# Shaping a nanobody against a clostridial DUF4363 protein

A tyrosine sits among isoleucines and acidic side chains on the helical surface of the target, a DUF4363 domain-containing protein from Clostridium. The binder was a 114-residue nanobody, with binding loops CDR1 to CDR3. All structures and binding effects here are computed estimates that only experiments could confirm.

Target sequence: MKNILTSLGLFLALISFMFYSHIKLNKACIEIIDISENLEELISNEDWEGGYTKAIELIDSVTQSSTPLSLYINHTEFDNISSEAIKLTQYIETTDEEDSLASIHLIKFSAETMLKLQEIRLKNIF

Starting nanobody: DVQLQESGGGLVQAGGSLRLSCAASGSLESLPTAGWWRQAPGKEREFVARIKGGGVIYLADSVKGRFTISIDSAENTLALQMNRLKPEDTAVYYCFAVDQLAYWGQGTQVTVSS

Residues are numbered sequentially along each chain, without an antibody numbering scheme. Each mutant was built on, and compared with, the best design so far, initially the starting nanobody.

## 1. Y58F and L101I

Y58F in CDR2, together with L101I in CDR3, came out behind in the prediction and was dropped. The first mutation removed a hydroxyl and the second moved a branch point. Neither the start nor the mutant had a reliable placement on the target, so contacts could not explain the result.

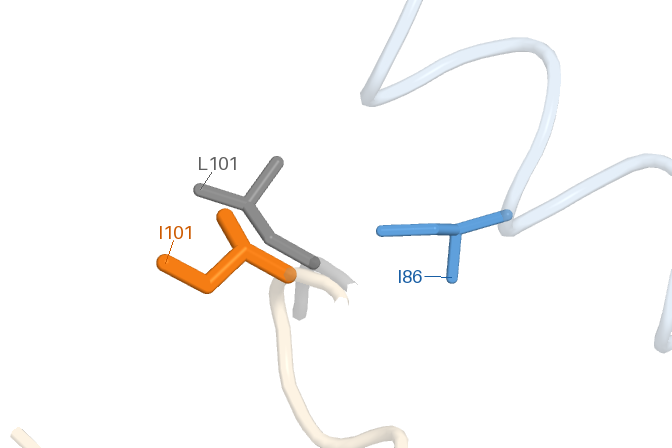
L101I near target I86, with the old binder laid onto the new pose; old side chains are gray, new ones orange and target residues blue. In every panel, a dashed line is a polar contact in that particular model; a bond that most other predictions lack is treated as absent in the text.

## 2. F96Y

F96Y in CDR3 made no appreciable predicted difference and was not kept. The added hydroxyl offered a way to hydrogen bond, but the nanobody's position on the target remained uncertain.

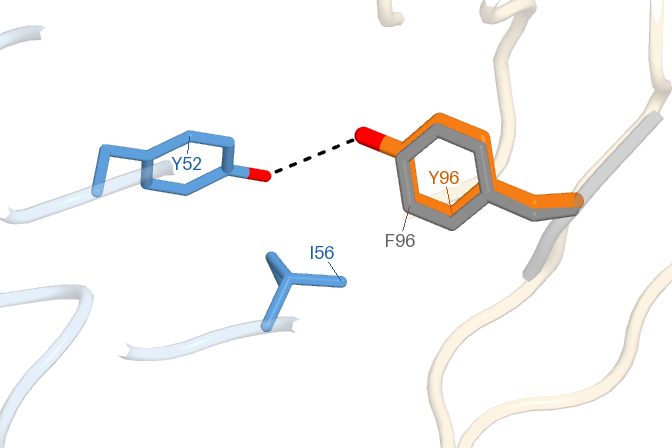
F96Y with target Y52 and I56.

## 3. K52G

The calculation was indifferent to K52G in CDR2. Removing the long, positive side chain left the binding mode unresolved, and the starting design stayed in place.

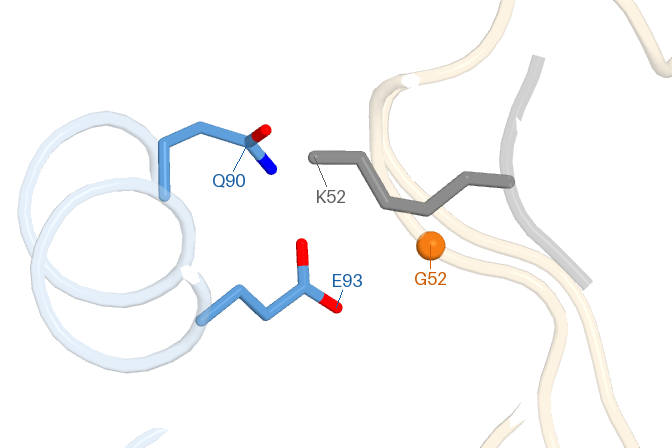
K52G with target Q90 and E93.

## 4. A102S

A102S in CDR3 was predicted to be tolerated, without a gain, and was set aside. The serine lay against target D60 and hydrogen bonded to target D60 and T63, with a backbone hydrogen bond to T63 as well. These polar contacts were not enough to lift it above the start.

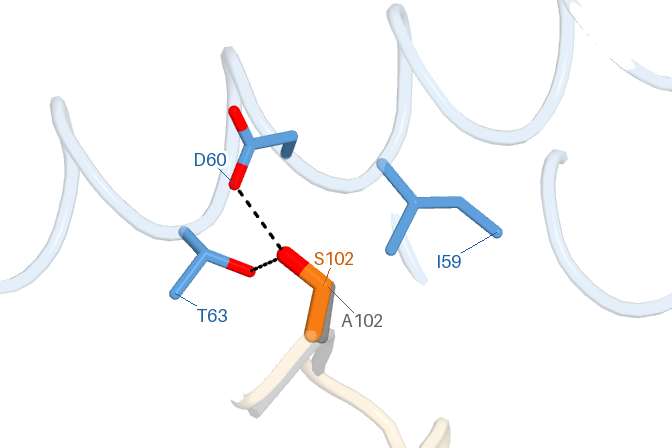
A102S with target I59, D60 and T63.

## 5. A102L

A102L brought a predicted gain and became the best design so far. Whereas the alanine version had no dependable pose, leucine nestled against target I56, I59 and D60. Its larger nonpolar side chain probably helped anchor the loop by covering isoleucines that alanine and serine were too short to bury.

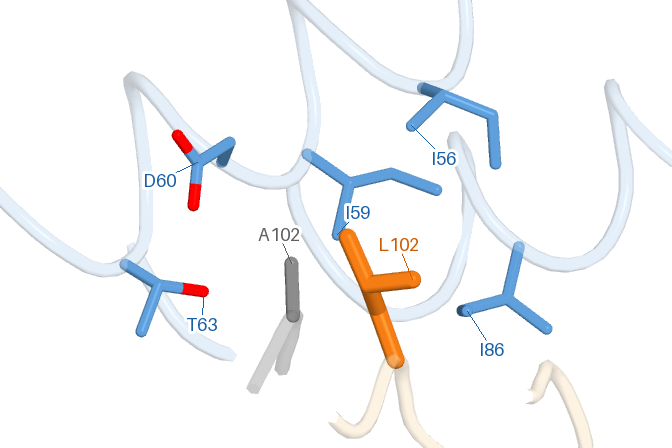
A102L with target I56, I59, D60, T63 and I86.

## 6. K52Y

K52Y in CDR2 was favored by the calculation and carried forward. The lysine had rested on target E93, forming a salt bridge with it and a hydrogen bond to its backbone. The tyrosine instead lay across target E93 and T94. Binder Y58 gained a hydrogen bond to the E93 backbone, while binder L102 lost contact with target D60.

An exposed salt bridge competes with water, so broader packing may have been worth more here than the charge.

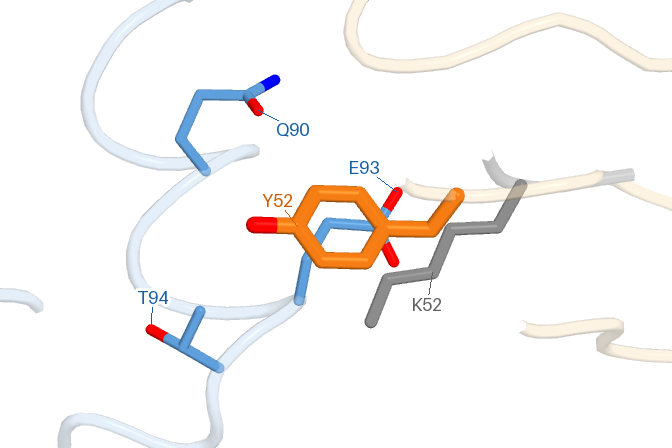
K52Y with target Q90, E93 and T94.

## 7. Y58R

Y58R in CDR2 came out level in the prediction and was not retained. The tyrosine had leaned on target E49; arginine formed salt bridges with target E49 and E93 and preserved the hydrogen bond to the E93 backbone.

Binder L102 regained target D60, but binder T33 lost its hydrogen bond to E93, and binder V98 its packing on target I86. These losses may have offset the new charge pairing.

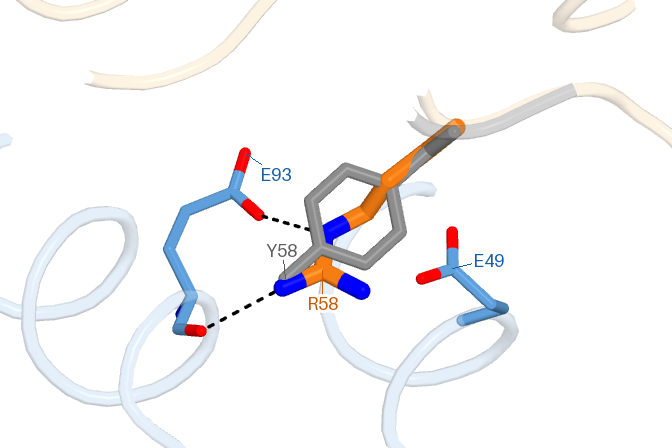
Y58R with target E49 and E93.

## 8. F96Y and D99G

The CDR3 pair F96Y and D99G was predicted to be advantageous and gave the new best design so far. The phenylalanine had only grazed target Y52 and I56, whereas the tyrosine packed against target Y52 and hydrogen bonded to it. Binder position 99 merely brushed target I86 before and after.

The hydroxyl may have found its partner now that the nanobody had a settled pose, or glycine may have eased the loop's shape. F96Y alone had been neutral in the starting design, and the credit here could not be divided.

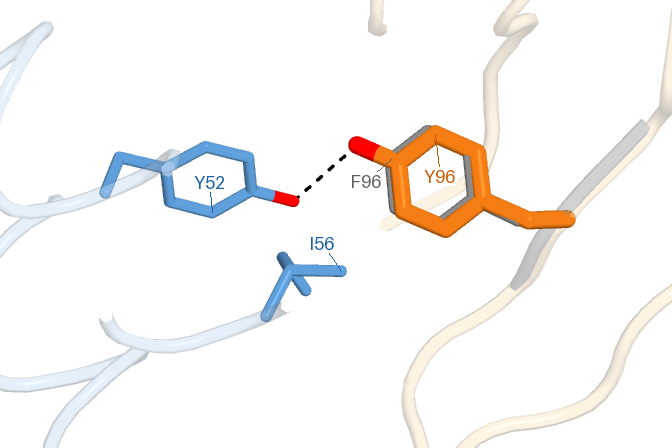
F96Y with target Y52 and I56.

## 9. P32I, Y58R and L101A

Combining P32I in CDR1, Y58R in CDR2 and L101A in CDR3 was expected to help, and all three were kept. Isoleucine sat against target Q90, as proline had. Arginine exchanged the tyrosine's packing on target E49 for a salt bridge with target E93 and a hydrogen bond to its backbone. Position 101 stayed at the fringe of target I86.

Binder L102 picked up target D60, while binder T33 lost its hydrogen bond to E93 and binder W104 its packing on D60. Arginine suited the acidic surroundings, but it had been neutral alone, so the gain belonged to the combination.

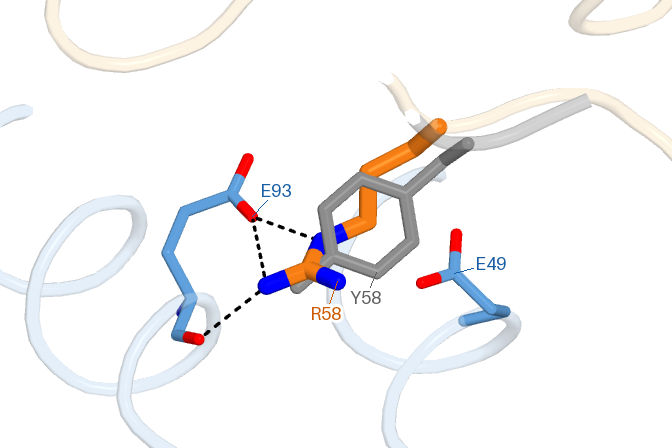
Y58R with target E49 and E93.

## 10. R50V, Y96F and Q100V

A large predicted loss followed R50V in CDR2 with Y96F and Q100V in CDR3, and the mutant was discarded. Binder R50 had formed salt bridges with target E49 and E93 while lying against target Y52; valine scarcely reached that ring. Phenylalanine gave up the hydrogen bond and close packing with target Y52. Position 100 remained marginal to target I86.

Binder Y52 now met target Y52, but binder R58 lost its salt bridge, binder F47 left target T53, and binder D61 came near the like-charged target E49. Weaker charge pairing and a looser hold on the ring were plausible causes, though no mutation was isolated.

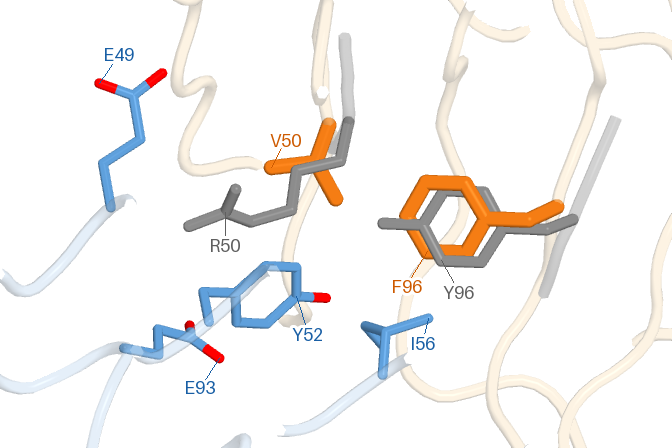
R50V and Y96F with target E49, Y52, I56 and E93.

## 11. A34V

A34V in CDR1 left the prediction essentially unchanged and was not adopted. Neither side chain made lasting contact with the target, so the extra nonpolar bulk apparently had nothing there to cover.

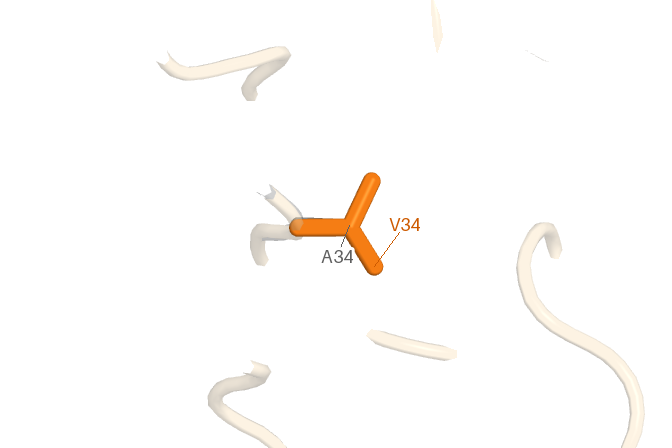
A34V, with no target residue close enough to be drawn.

## 12. G53K

G53K in CDR2 was expected neither to help nor to hurt, and glycine stayed. The glycine had no steady partner, and lysine only skimmed target Q90. Binder F47 and Y96 lost their packing on target T53 and Y52, respectively, without an evident net cost.

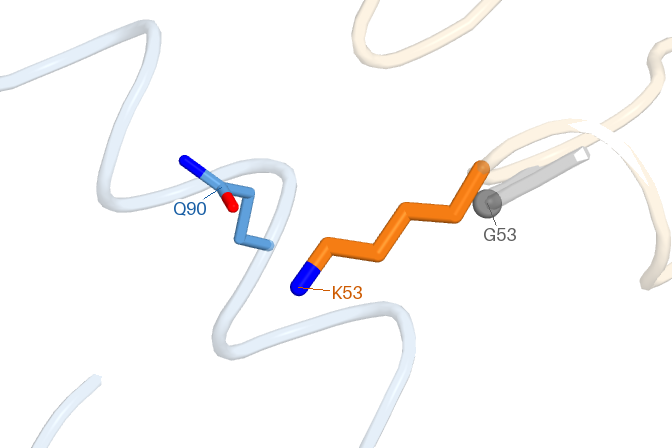
G53K with target Q90.

## 13. R50G, Y52V and A101Y

The calculation strongly disfavored R50G and Y52V in CDR2 combined with A101Y in CDR3, so none was kept. Glycine abolished the arginine's salt bridges with target E49 and E93 and nearly all its contact with target Y52. Valine still touched E93 and also met target Y52. Despite its size, tyrosine 101 hardly reached target I86.

Binder T33 gained packing and a hydrogen bond with target Y52, and binder W37 reached target E57. However, binder R58 let go of E93 and binder W104 of target I56. As in mutant 10, the loss of R50 was a likely but unproven contributor.

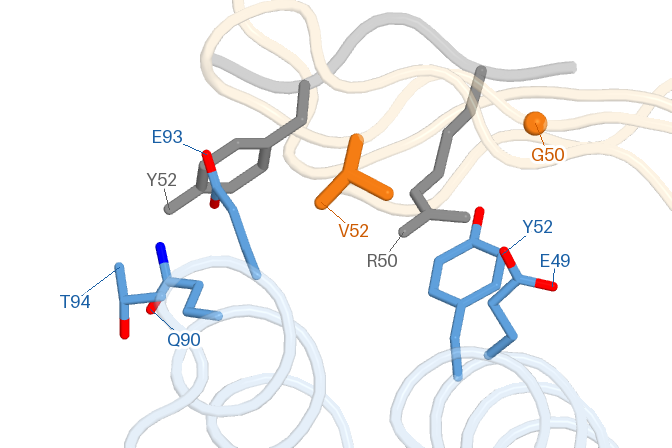
Y52V and R50G with target E49, Y52, Q90, E93 and T94.

## 14. Y96T

Y96T in CDR3 was predicted to be severely damaging and was rejected. The tyrosine had packed on and hydrogen bonded to target Y52; with threonine, the nanobody no longer had a trustworthy pose. This single mutation suggested that a hydroxyl was insufficient without the reach and surface of the aromatic ring.

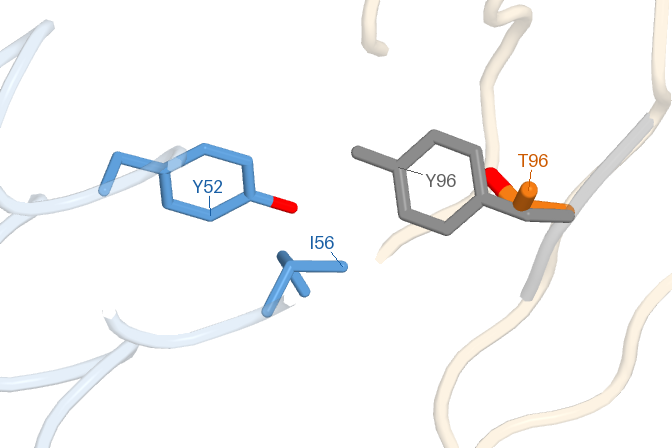
Y96T with target Y52 and I56, the mutant laid onto the earlier design's pose.

## 15. R50K, V98I and L102I

R50K in CDR2, with V98I and L102I in CDR3, came out far behind in the prediction and went no further. Lysine packed on target Y52 and E93 and kept the salt bridge to E93, but lost that to target E49. Isoleucine 98 contacted target I86 as valine had. Isoleucine 102 retained target I56 and I59 but not D60.

Binder W37 gained packing on target Y52 and binder W104 on D60, while binder F47 left target T53 and binder R58 released E93. Each mutation was conservative, so exact shape probably mattered, including arginine's ability to span neighboring carboxylates. Their separate effects remained unknown.

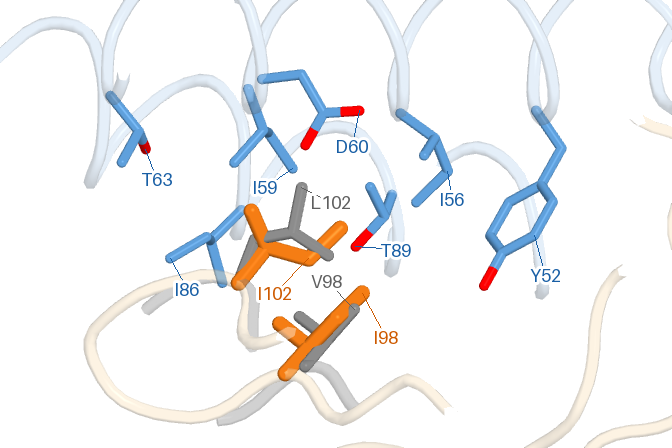
L102I and V98I with target Y52, I56, I59, D60, T63, I86 and T89.

## 16. G99L

G99L in CDR3 was expected to hurt badly, and glycine was retained. Both residues made only glancing contact with target I86, so direct contacts did not explain the loss. Binder L102 slipped off target I56 and binder R58 lost its hydrogen bond to the target E93 backbone, while binder T33 gained packing and a hydrogen bond with target Y52. The loop may have needed glycine's small size or backbone freedom to place its other residues.

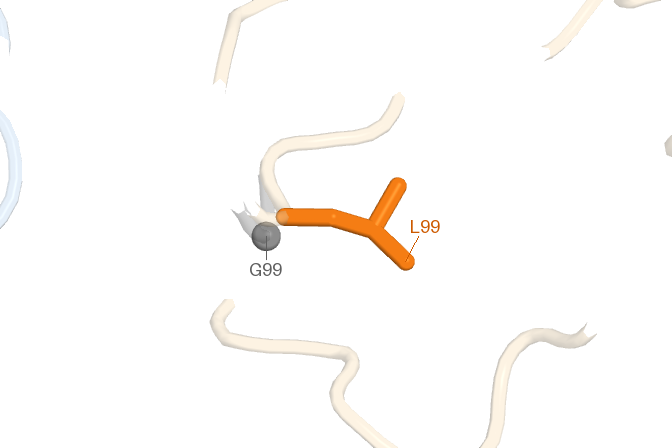
G99L, with no target residue close enough to be drawn.

## What the predictions favor

The best design overall was mutant 9, carrying P32I, K52Y, Y58R, F96Y, D99G, L101A and A102L. It came out far ahead of the start in the prediction, with a confidently modelled interface.

Final nanobody: DVQLQESGGGLVQAGGSLRLSCAASGSLESLITAGWWRQAPGKEREFVARIYGGGVIRLADSVKGRFTISIDSAENTLALQMNRLKPEDTAVYYCYAVGQALYWGQGTQVTVSS

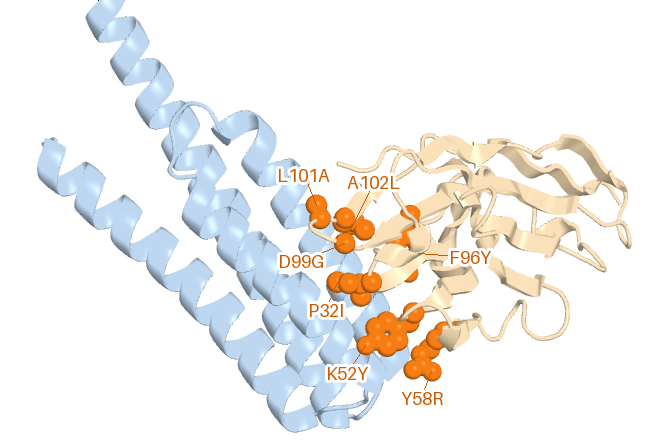
The final complex, with the target pale blue, the binder pale orange and side chains that differ from the start as orange spheres.

The predictions favored a nonpolar anchor on target I56 and I59, supplied by binder L102, and an aromatic ring at binder position 96, where tyrosine could also hydrogen bond to target Y52. Near target E49 and E93, the favored design placed arginine at binder position 50, supported by R58. At binder position 52, tyrosine packing on E93 was preferred to lysine's charge.

Binder I32 covered target Q90, and binder V98 covered target I86. The framework also took part, though it was never mutated: W37 and F47 met target T53, W37 and W104 met target I56, and R45 and W104 made polar contacts with target D60.

The calculations argued against a short side chain at binder position 96, a bulky replacement for G99 and, less conclusively, any replacement of R50. Extra bulk at binder positions 34 and 53, which hardly reached the target, offered no predicted benefit.